Q: The target is a capsule biosynthesis phosphatase, and the binder is a helical minibinder of 94 residues.

Target sequence: MKNLVIDLDYTICTPYENEDQVEDPALKYSQAAPIPDVIKKICEYKKNGFHITIHTSRNMRTYNGDVSAIIKNTLPIITEWLERHKVPYDAIVVGKPWCGNDGFYVDDKAIRPSEFRDLSYDQITELLNKEKI

Starting binder sequence: MSIEELLRRLPPEDREAYLEWLERFYRLYMKGGGKARSPKAVAEFRAAAVGVLAYYAQRSIDSELYEELKERLRGASEEELEEVIRLLREMAEE

Predicted structure:
């Protein structure tokens, strides 16, 4: 089974493009701007048989890691946004650990959003194989 | 099955949460009040009404119920969307 596990904020959308405050703070993410080239690549991977999982740390800080609260209060905003922007997905996983302002993720299967956007599947595979030396 | 019958079959907790989300998205997209709204505003609210149900459909054992409701709402007029809100409010008062 081929799985694409992809982040949401700053990967599929950018919250900073909409700096005007939404009157209802819970809905500020509904105004996130889509990144069309990333969405196009997700659609291509879906058509090629990939299972698409969106894995996000959204609002982990806001709810102090309370995944039940995120499911109740954040996940409906995520599904609304994905439907409105026609992003295909098979699953959404909230509760991804947040790295903080000065942290980062390390994973042998990870690539950057720009690499996902700009590289072919074969080029990505070649990039990832360099970690297997 | 009618939209009202579909809504009544939802768990009460889901109906209450759905209403709260619809009211929030209504305020966001359906500004201006009355019948002067643009087709874009109605389309955005329709997508919100469907999109919130996608969350419930993904979580539910009775996904057929939520999928049927989603399909009904994908084609809904402004008047039908407002009727959903009205029905949910009535059910919350019961």
């Amino acid at each position: 089974m081929k799985n694409l596990v992809i982040d949401l904020d700053y990967t599929i959308c950018t919250p900073y493009e909409n700096e005007d405050q939404v009157e209802d703070p819970a809905l500020k993410y509904s105004q996130a701007a889509p990144i069309p080239d990333v969405i196009k690549k997700i659609c291509e991977y879906k058509k090629n048989g990939f299972h698409i999982t969106i894995h996000t740390s959204r609002n982990m800080r806001t709810y102090n890691g309370d995944v039940s609260a995120i499911i109740k209060n954040t996940l409906p905003i995520i599904t609304e946004w994905l439907e409105r922007h026609k992003v295909p997905y098979d699953a959404i996983v909230v509760g991804k650990p947040w790295c903080g302002n000065d942290g980062f993720y390390v994973d042998d299967k990870a690539i950057r959003p720009s690499e996902f956007r700009d590289l072919s599947y074969d080029q990505i595979t070649e990039l990832l194989n360099k970690e297997k030396i | 099955m009618s939209i009202e019958e579909l809504l009544r079959r939802l768990p009460p907790e889901d109906r209450e949460a759905y209403l709260e989300w619809l009211e929030r998205f209504y305020r966001l997209y359906m500004k201006g009040g009355g019948k002067a709204r643009s087709p874009k505003a109605v389309a955005e609210f329709r997508a919100a009404a469907v999109g919130v149900l996608a969350y419930y459909a993904q979580r539910s054992i009775d996904s057929e119920l939520y999928e049927e409701l989603k399909e009904r709402l994908r084609g809904a007029s402004e008047e039908e969307l407002e009727e959903v809100i009205r029905l949910l409010r009535e059910m919350a008062e019961e």

Where do they meet?

A: Mainly along a target helix that presents nonpolar L75, P76 and I77, then polar T79 and charged E80, E83 and R84, with L27 on a nearby loop. The binder covers this site with helices 2 and 3 and reaches it from helix 4. All the structures and effects discussed here are model predictions, untested by experiment.

Q: Each candidate is compared with the parent sequence, the best one so far. What does F25P+L28V+V52S do?

A: It ranks lower, and no reliable binding arrangement emerges. In the parent sequence, F25 and L28 on helix 2 cover target L27, with F25 also meeting target I77 and E80, while V52 on helix 3 only grazes the site. Proline probably disturbs the helix as well as removing a ring, but its effect is not isolated.

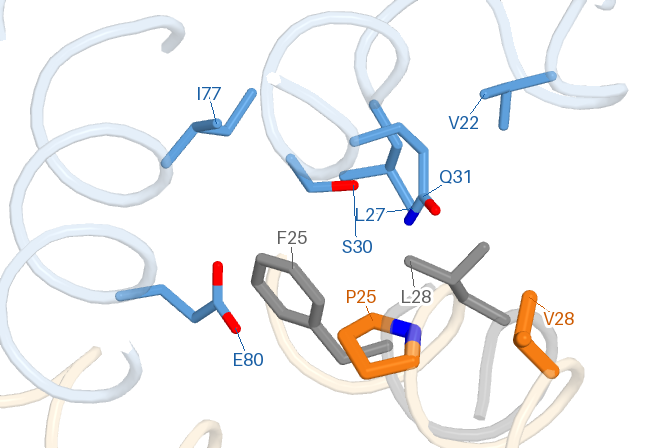
F25P+L28V overlaid on the parent pose near target L27, I77 and E80, with old side chains gray, new ones orange and target residues blue. Dashes in these pictures mark polar contacts in a single prediction; the text goes by what most predictions agree on, which may be fewer bonds.

Q: How does V50H+Y55N+K70R fare?

A: It comes out far ahead in the prediction and becomes the parent sequence. On helix 4, R70 forms a salt bridge with target E83, where lysine has no lasting contact. On helix 3, N55 keeps tyrosine's packing against target L75, P76 and T79 and adds a backbone hydrogen bond to T79, while H50 gives up valine's contact with target E83. Any of the three could contribute.

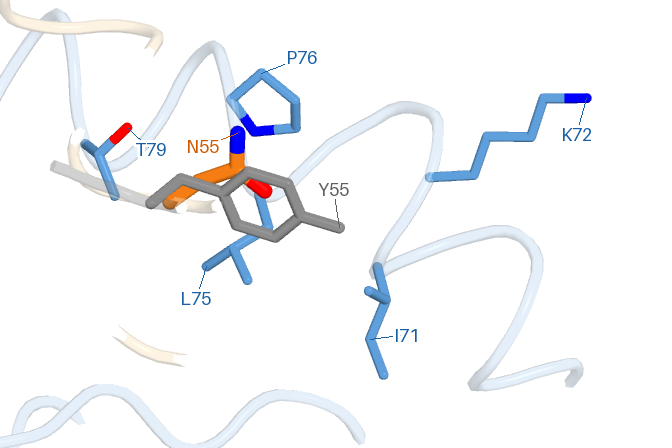
Y55N beside target L75, P76 and T79.

Q: What about R74N alone?

A: It is predicted to be deleterious. R74 on helix 4 only brushes target E83 in this parent, and asparagine loses even that. The backbone hydrogen bond between binder N55 and target T79 also goes. A positive charge near the glutamate may help even without close contact.

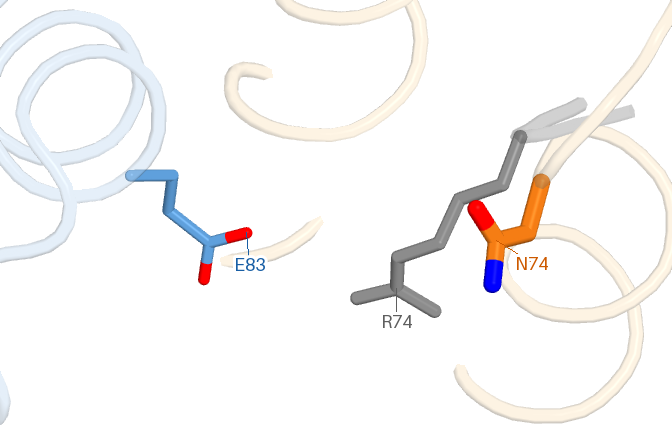
R74N shown with target E83.

Q: And F25Y+L28F+R70E?

A: That candidate ranks far lower and cannot be placed on the target with confidence. It enlarges two side chains resting on target L27 and turns the salt-bridge partner of target E83 into a like charge. Crowding and repulsion are both plausible, though neither can be singled out.

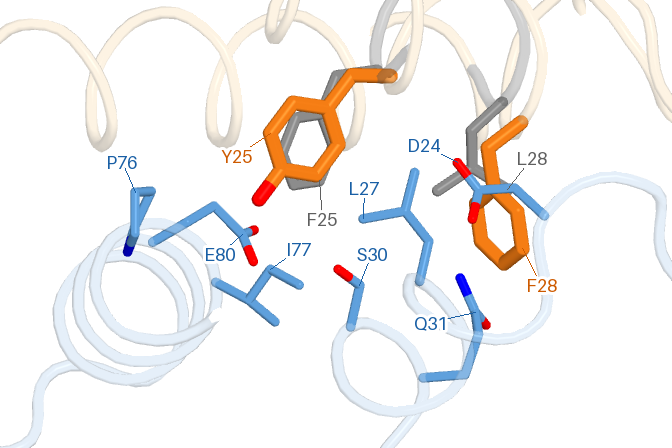
F25Y+L28F among target L27, S30, I77 and E80.

Q: What happens with H50V, which restores the starting residue?

A: It is predicted to be neutral, so the parent sequence keeps H50. Valine regains its packing against target E83, and binder Y29 gains contacts with target E80 and R84. Meanwhile, binder R24 leaves target A26 and L27, and binder F25 leaves target S30. These shifts may roughly cancel.

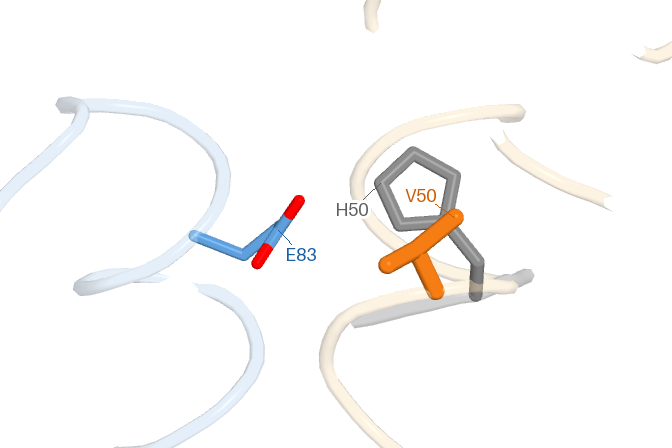
H50V next to target E83.

Q: What is the prediction for N55G?

A: It falls far behind. Glycine retains the backbone hydrogen bond to target T79 but loses asparagine's packing against target L75, P76 and T79. Binder V52 picks up target P76, while binder Y29 and A54 lose target Q31 and E83, respectively. In this parent, the surrounding contacts apparently do not make up for the missing side chain.

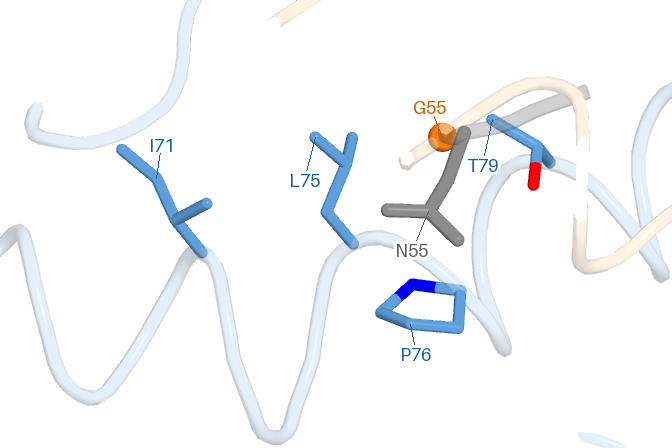
N55G facing target I71, L75, P76 and T79.

Q: How about N55Q+Q58M+R74N?

A: The combination is predicted to impair binding. Q55 packs much as asparagine does, without the backbone hydrogen bond. On helix 3, Q58 hydrogen-bonds to the backbone of target I92, whereas methionine merely rests against that residue. N74 again loses touch with target E83. Since R74N is unfavorable alone, the other two substitutions need not be responsible.

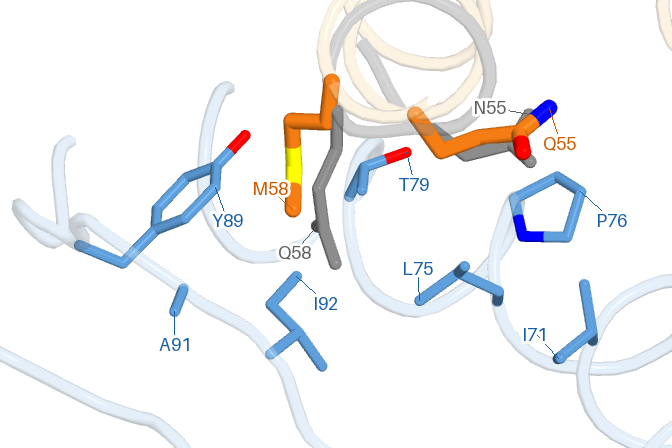
N55Q+Q58M with target L75, P76, T79 and I92.

Q: Where does F25K+Y29K+A54R rank?

A: Far lower, with no dependable model of the complex. The lysines replace F25's aromatic packing and Y29's hydrogen bonds to target Q31 and R84. Arginine replaces a small helix 3 alanine lying against target T79 and E83. Long, charged side chains are probably hard to accommodate in such closely packed places.

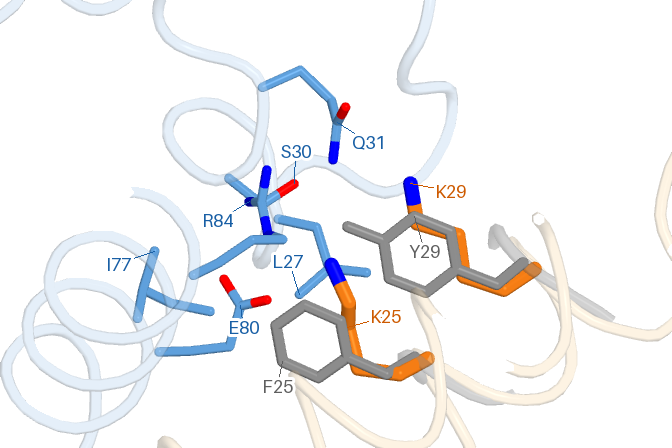
F25K+Y29K superimposed on the parent pose, with target L27, Q31, I77, E80 and R84.

Q: What does L28V+Y29R+R59P do?

A: It is predicted to be strongly deleterious. V28 still reaches target L27. R29 trades tyrosine's hydrogen bonds for a salt bridge with target E80, but also sits near the positive target R84. P59 loses arginine's packing on target I71 and may distort helix 3. Even with another salt bridge gained, from binder R74 to target E83, the new charge pairs do not rescue the candidate.

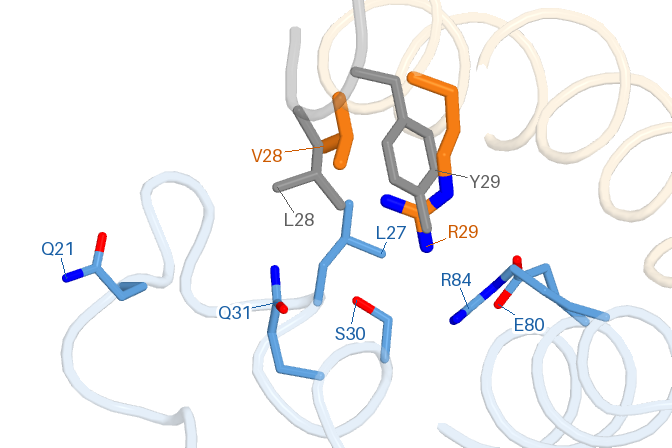
Y29R+L28V near target L27, Q31, E80 and R84.

Q: And A48G+Q58M+R70L?

A: It comes out far behind. G48 on helix 3 loses most of alanine's contact with target E80. M58 gives up the hydrogen bond to target I92 and only skims the surface, and L70 cannot form the salt bridge with target E83. Three interactions weaken together, so their shares are unknown.

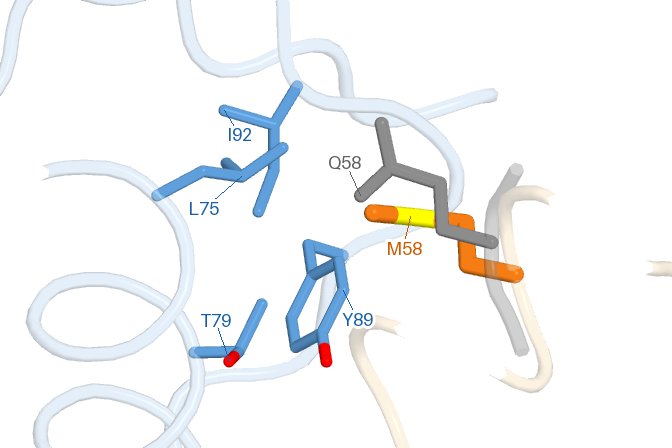
Q58M among target L75, T79, Y89 and I92.

Q: How does E44D+H50V+S63R compare?

A: It ranks higher and is carried forward as the parent sequence. D44 on helix 3 lies against target R84, which the outgoing glutamate does not steadily touch. V50 again meets target E83, and binder Y29 gains contacts with target E80 and R84. Position 63 on helix 4 has no consistent target contact either way. Because H50V alone is neutral, the gain probably involves D44, R63 or the combination.

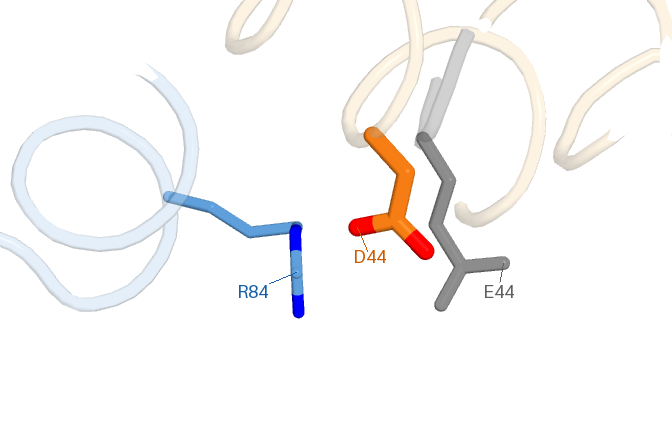
E44D beside target R84.

Q: What if N55Y brings back the starting tyrosine?

A: It is predicted to impair binding. The ring keeps asparagine's contacts with target L75 and P76 and adds target I71, but binder Q58 loses its hydrogen bond to target I92. The extra bulk may keep that neighbor from settling into place.

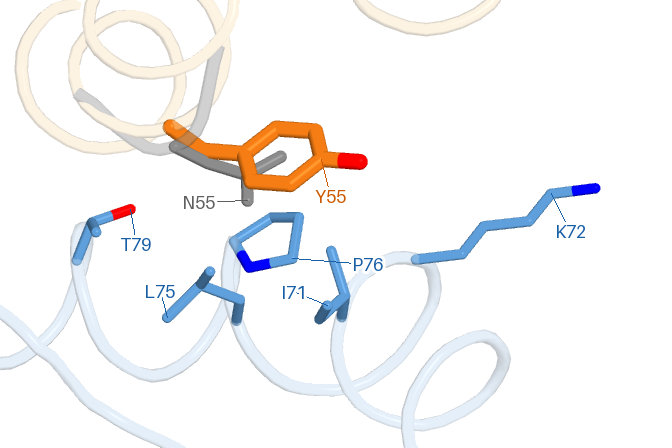
N55Y with target I71, K72, L75, P76 and T79.

Q: What about F25Y+D44P+R59T?

A: It ranks far lower, and its placement on the target is uncertain. Tyrosine adds a hydroxyl to the ring packed against target L27 and I77, proline enters helix 3 where D44 meets target R84, and threonine shortens the side chain reaching target I71. Both candidates containing F25Y do badly, but each carries other plausible causes.

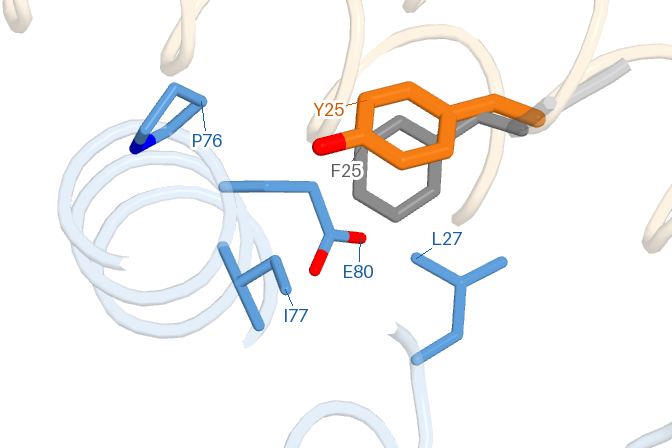
F25Y laid over the parent pose near target L27, P76, I77 and E80.

Q: How does L28K+Q58D+R59A do?

A: The prediction puts it far behind. K28 exchanges leucine's nonpolar contact with target L27 for a hydrogen bond to target S30 and brings a positive charge near target R84. D58 and A59 lose hold of target I92 and I71, perhaps because they are too short. Binder A48, A54 and N55 also shed packing, although binder W21 gains a hydrogen bond to the backbone of target K72.

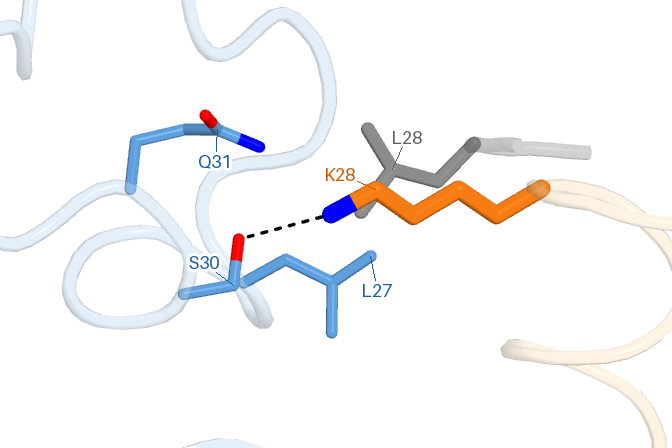
L28K near target L27, S30 and Q31.

Q: What does N55G do in the current parent sequence?

A: Here it is predicted to be beneficial, and the candidate becomes the parent sequence. Asparagine lies against target L75 and P76, while glycine only grazes target L75 and T79, so the contacts do not explain the gain. The same substitution ranks far lower before E44D+H50V+S63R is in place, which shows how much an outcome can depend on the rest of the binder.

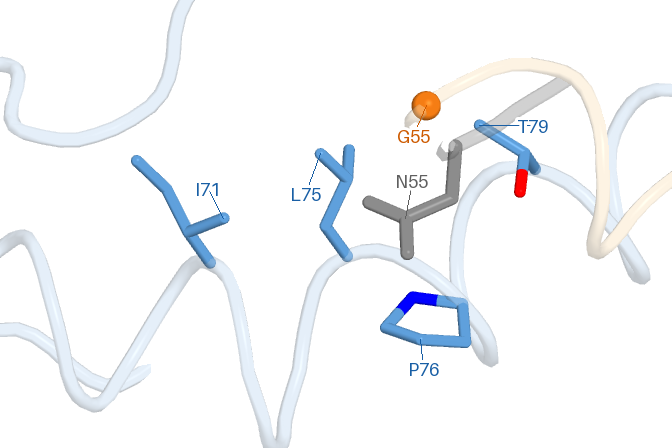
N55G alongside target I71, L75, P76 and T79.

Q: And D44E+V50A+R59E?

A: It ranks lower. E44 still rests against target R84, but A50 scarcely reaches target E83, and E59 retains little of arginine's contact with target I71. Binder F25 and V52 also lose target I77 and P76, respectively. Thinner packing across the interface is a likely explanation.

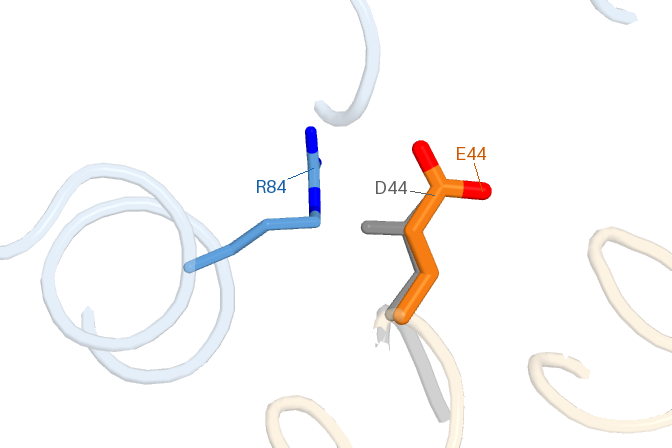
D44E next to target R84.

Q: What is the effect of W21M?

A: It is predicted to be deleterious. On helix 2, tryptophan spans target N73, P76 and I77, whereas methionine reaches only I77. Binder R24 gains packing on the target loop around L27, but binder F25, Y29 and A47 each lose some contact. The broad, rigid ring seems to cover this patch better than a flexible chain.

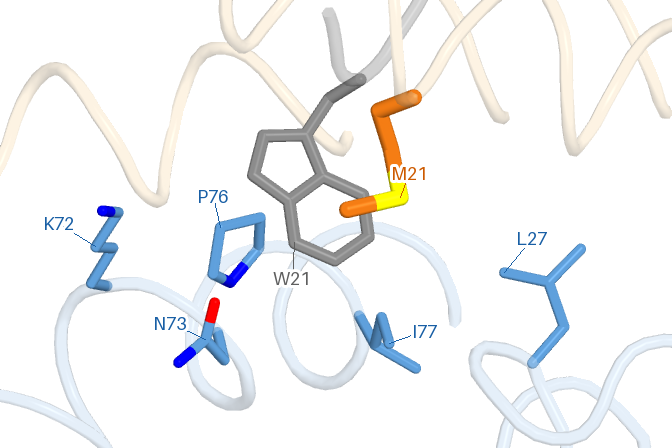
W21M among target L27, N73, P76 and I77.

Q: Which sequence is best overall?

A: The one carrying E44D+Y55G+S63R+K70R relative to the start, with position 50 back at valine. It ranks far higher than the starting binder, and its interface is predicted with confidence.

Final binder sequence: MSIEELLRRLPPEDREAYLEWLERFYRLYMKGGGKARSPKAVADFRAAAVGVLAGYAQRSIDRELYEELRERLRGASEEELEEVIRLLREMAEE

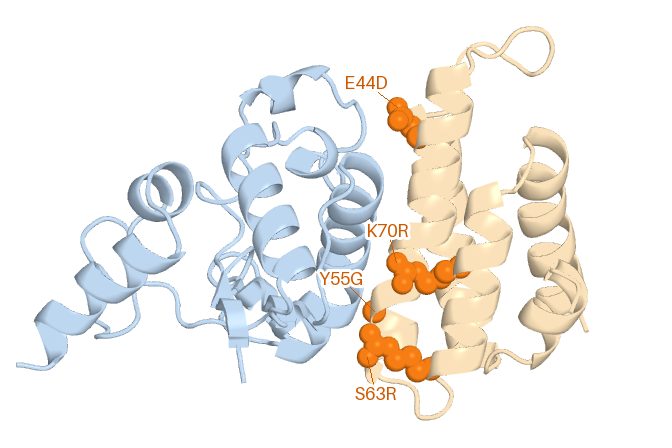
The whole final complex, with the target pale blue, the binder pale orange and side chains that differ from the start as orange spheres.

Q: What does this target want from a binder?

A: On helix 2, the predictions favor large nonpolar side chains: W21 over target P76 and I77, and F25 and L28 over target L27. Beside them, uncharged Y29 hydrogen-bonds to both target E80 and R84. Of these four positions, only 21 is varied alone.

On helix 3, they favor keeping small residues against the target helix, namely A47, A48, V50, G51, V52 and A54, with G51 making a backbone hydrogen bond to target T79. D44 sits by target R84, while the longer Q58 and R59 reach the backbone of target I92 and the surface of target I71. Position 55 prefers asparagine to tyrosine, and glycine helps in only one of two backgrounds. On helix 4, the preference is for arginines at 70 and 74, both paired with target E83.

The predictions disfavor candidates that put proline in the contacting helices, bring positive charges to positions 25, 28 or 29, shorten the side chains at 58 and 59, or remove the positive partners of target E83, though much of that evidence comes from combined substitutions.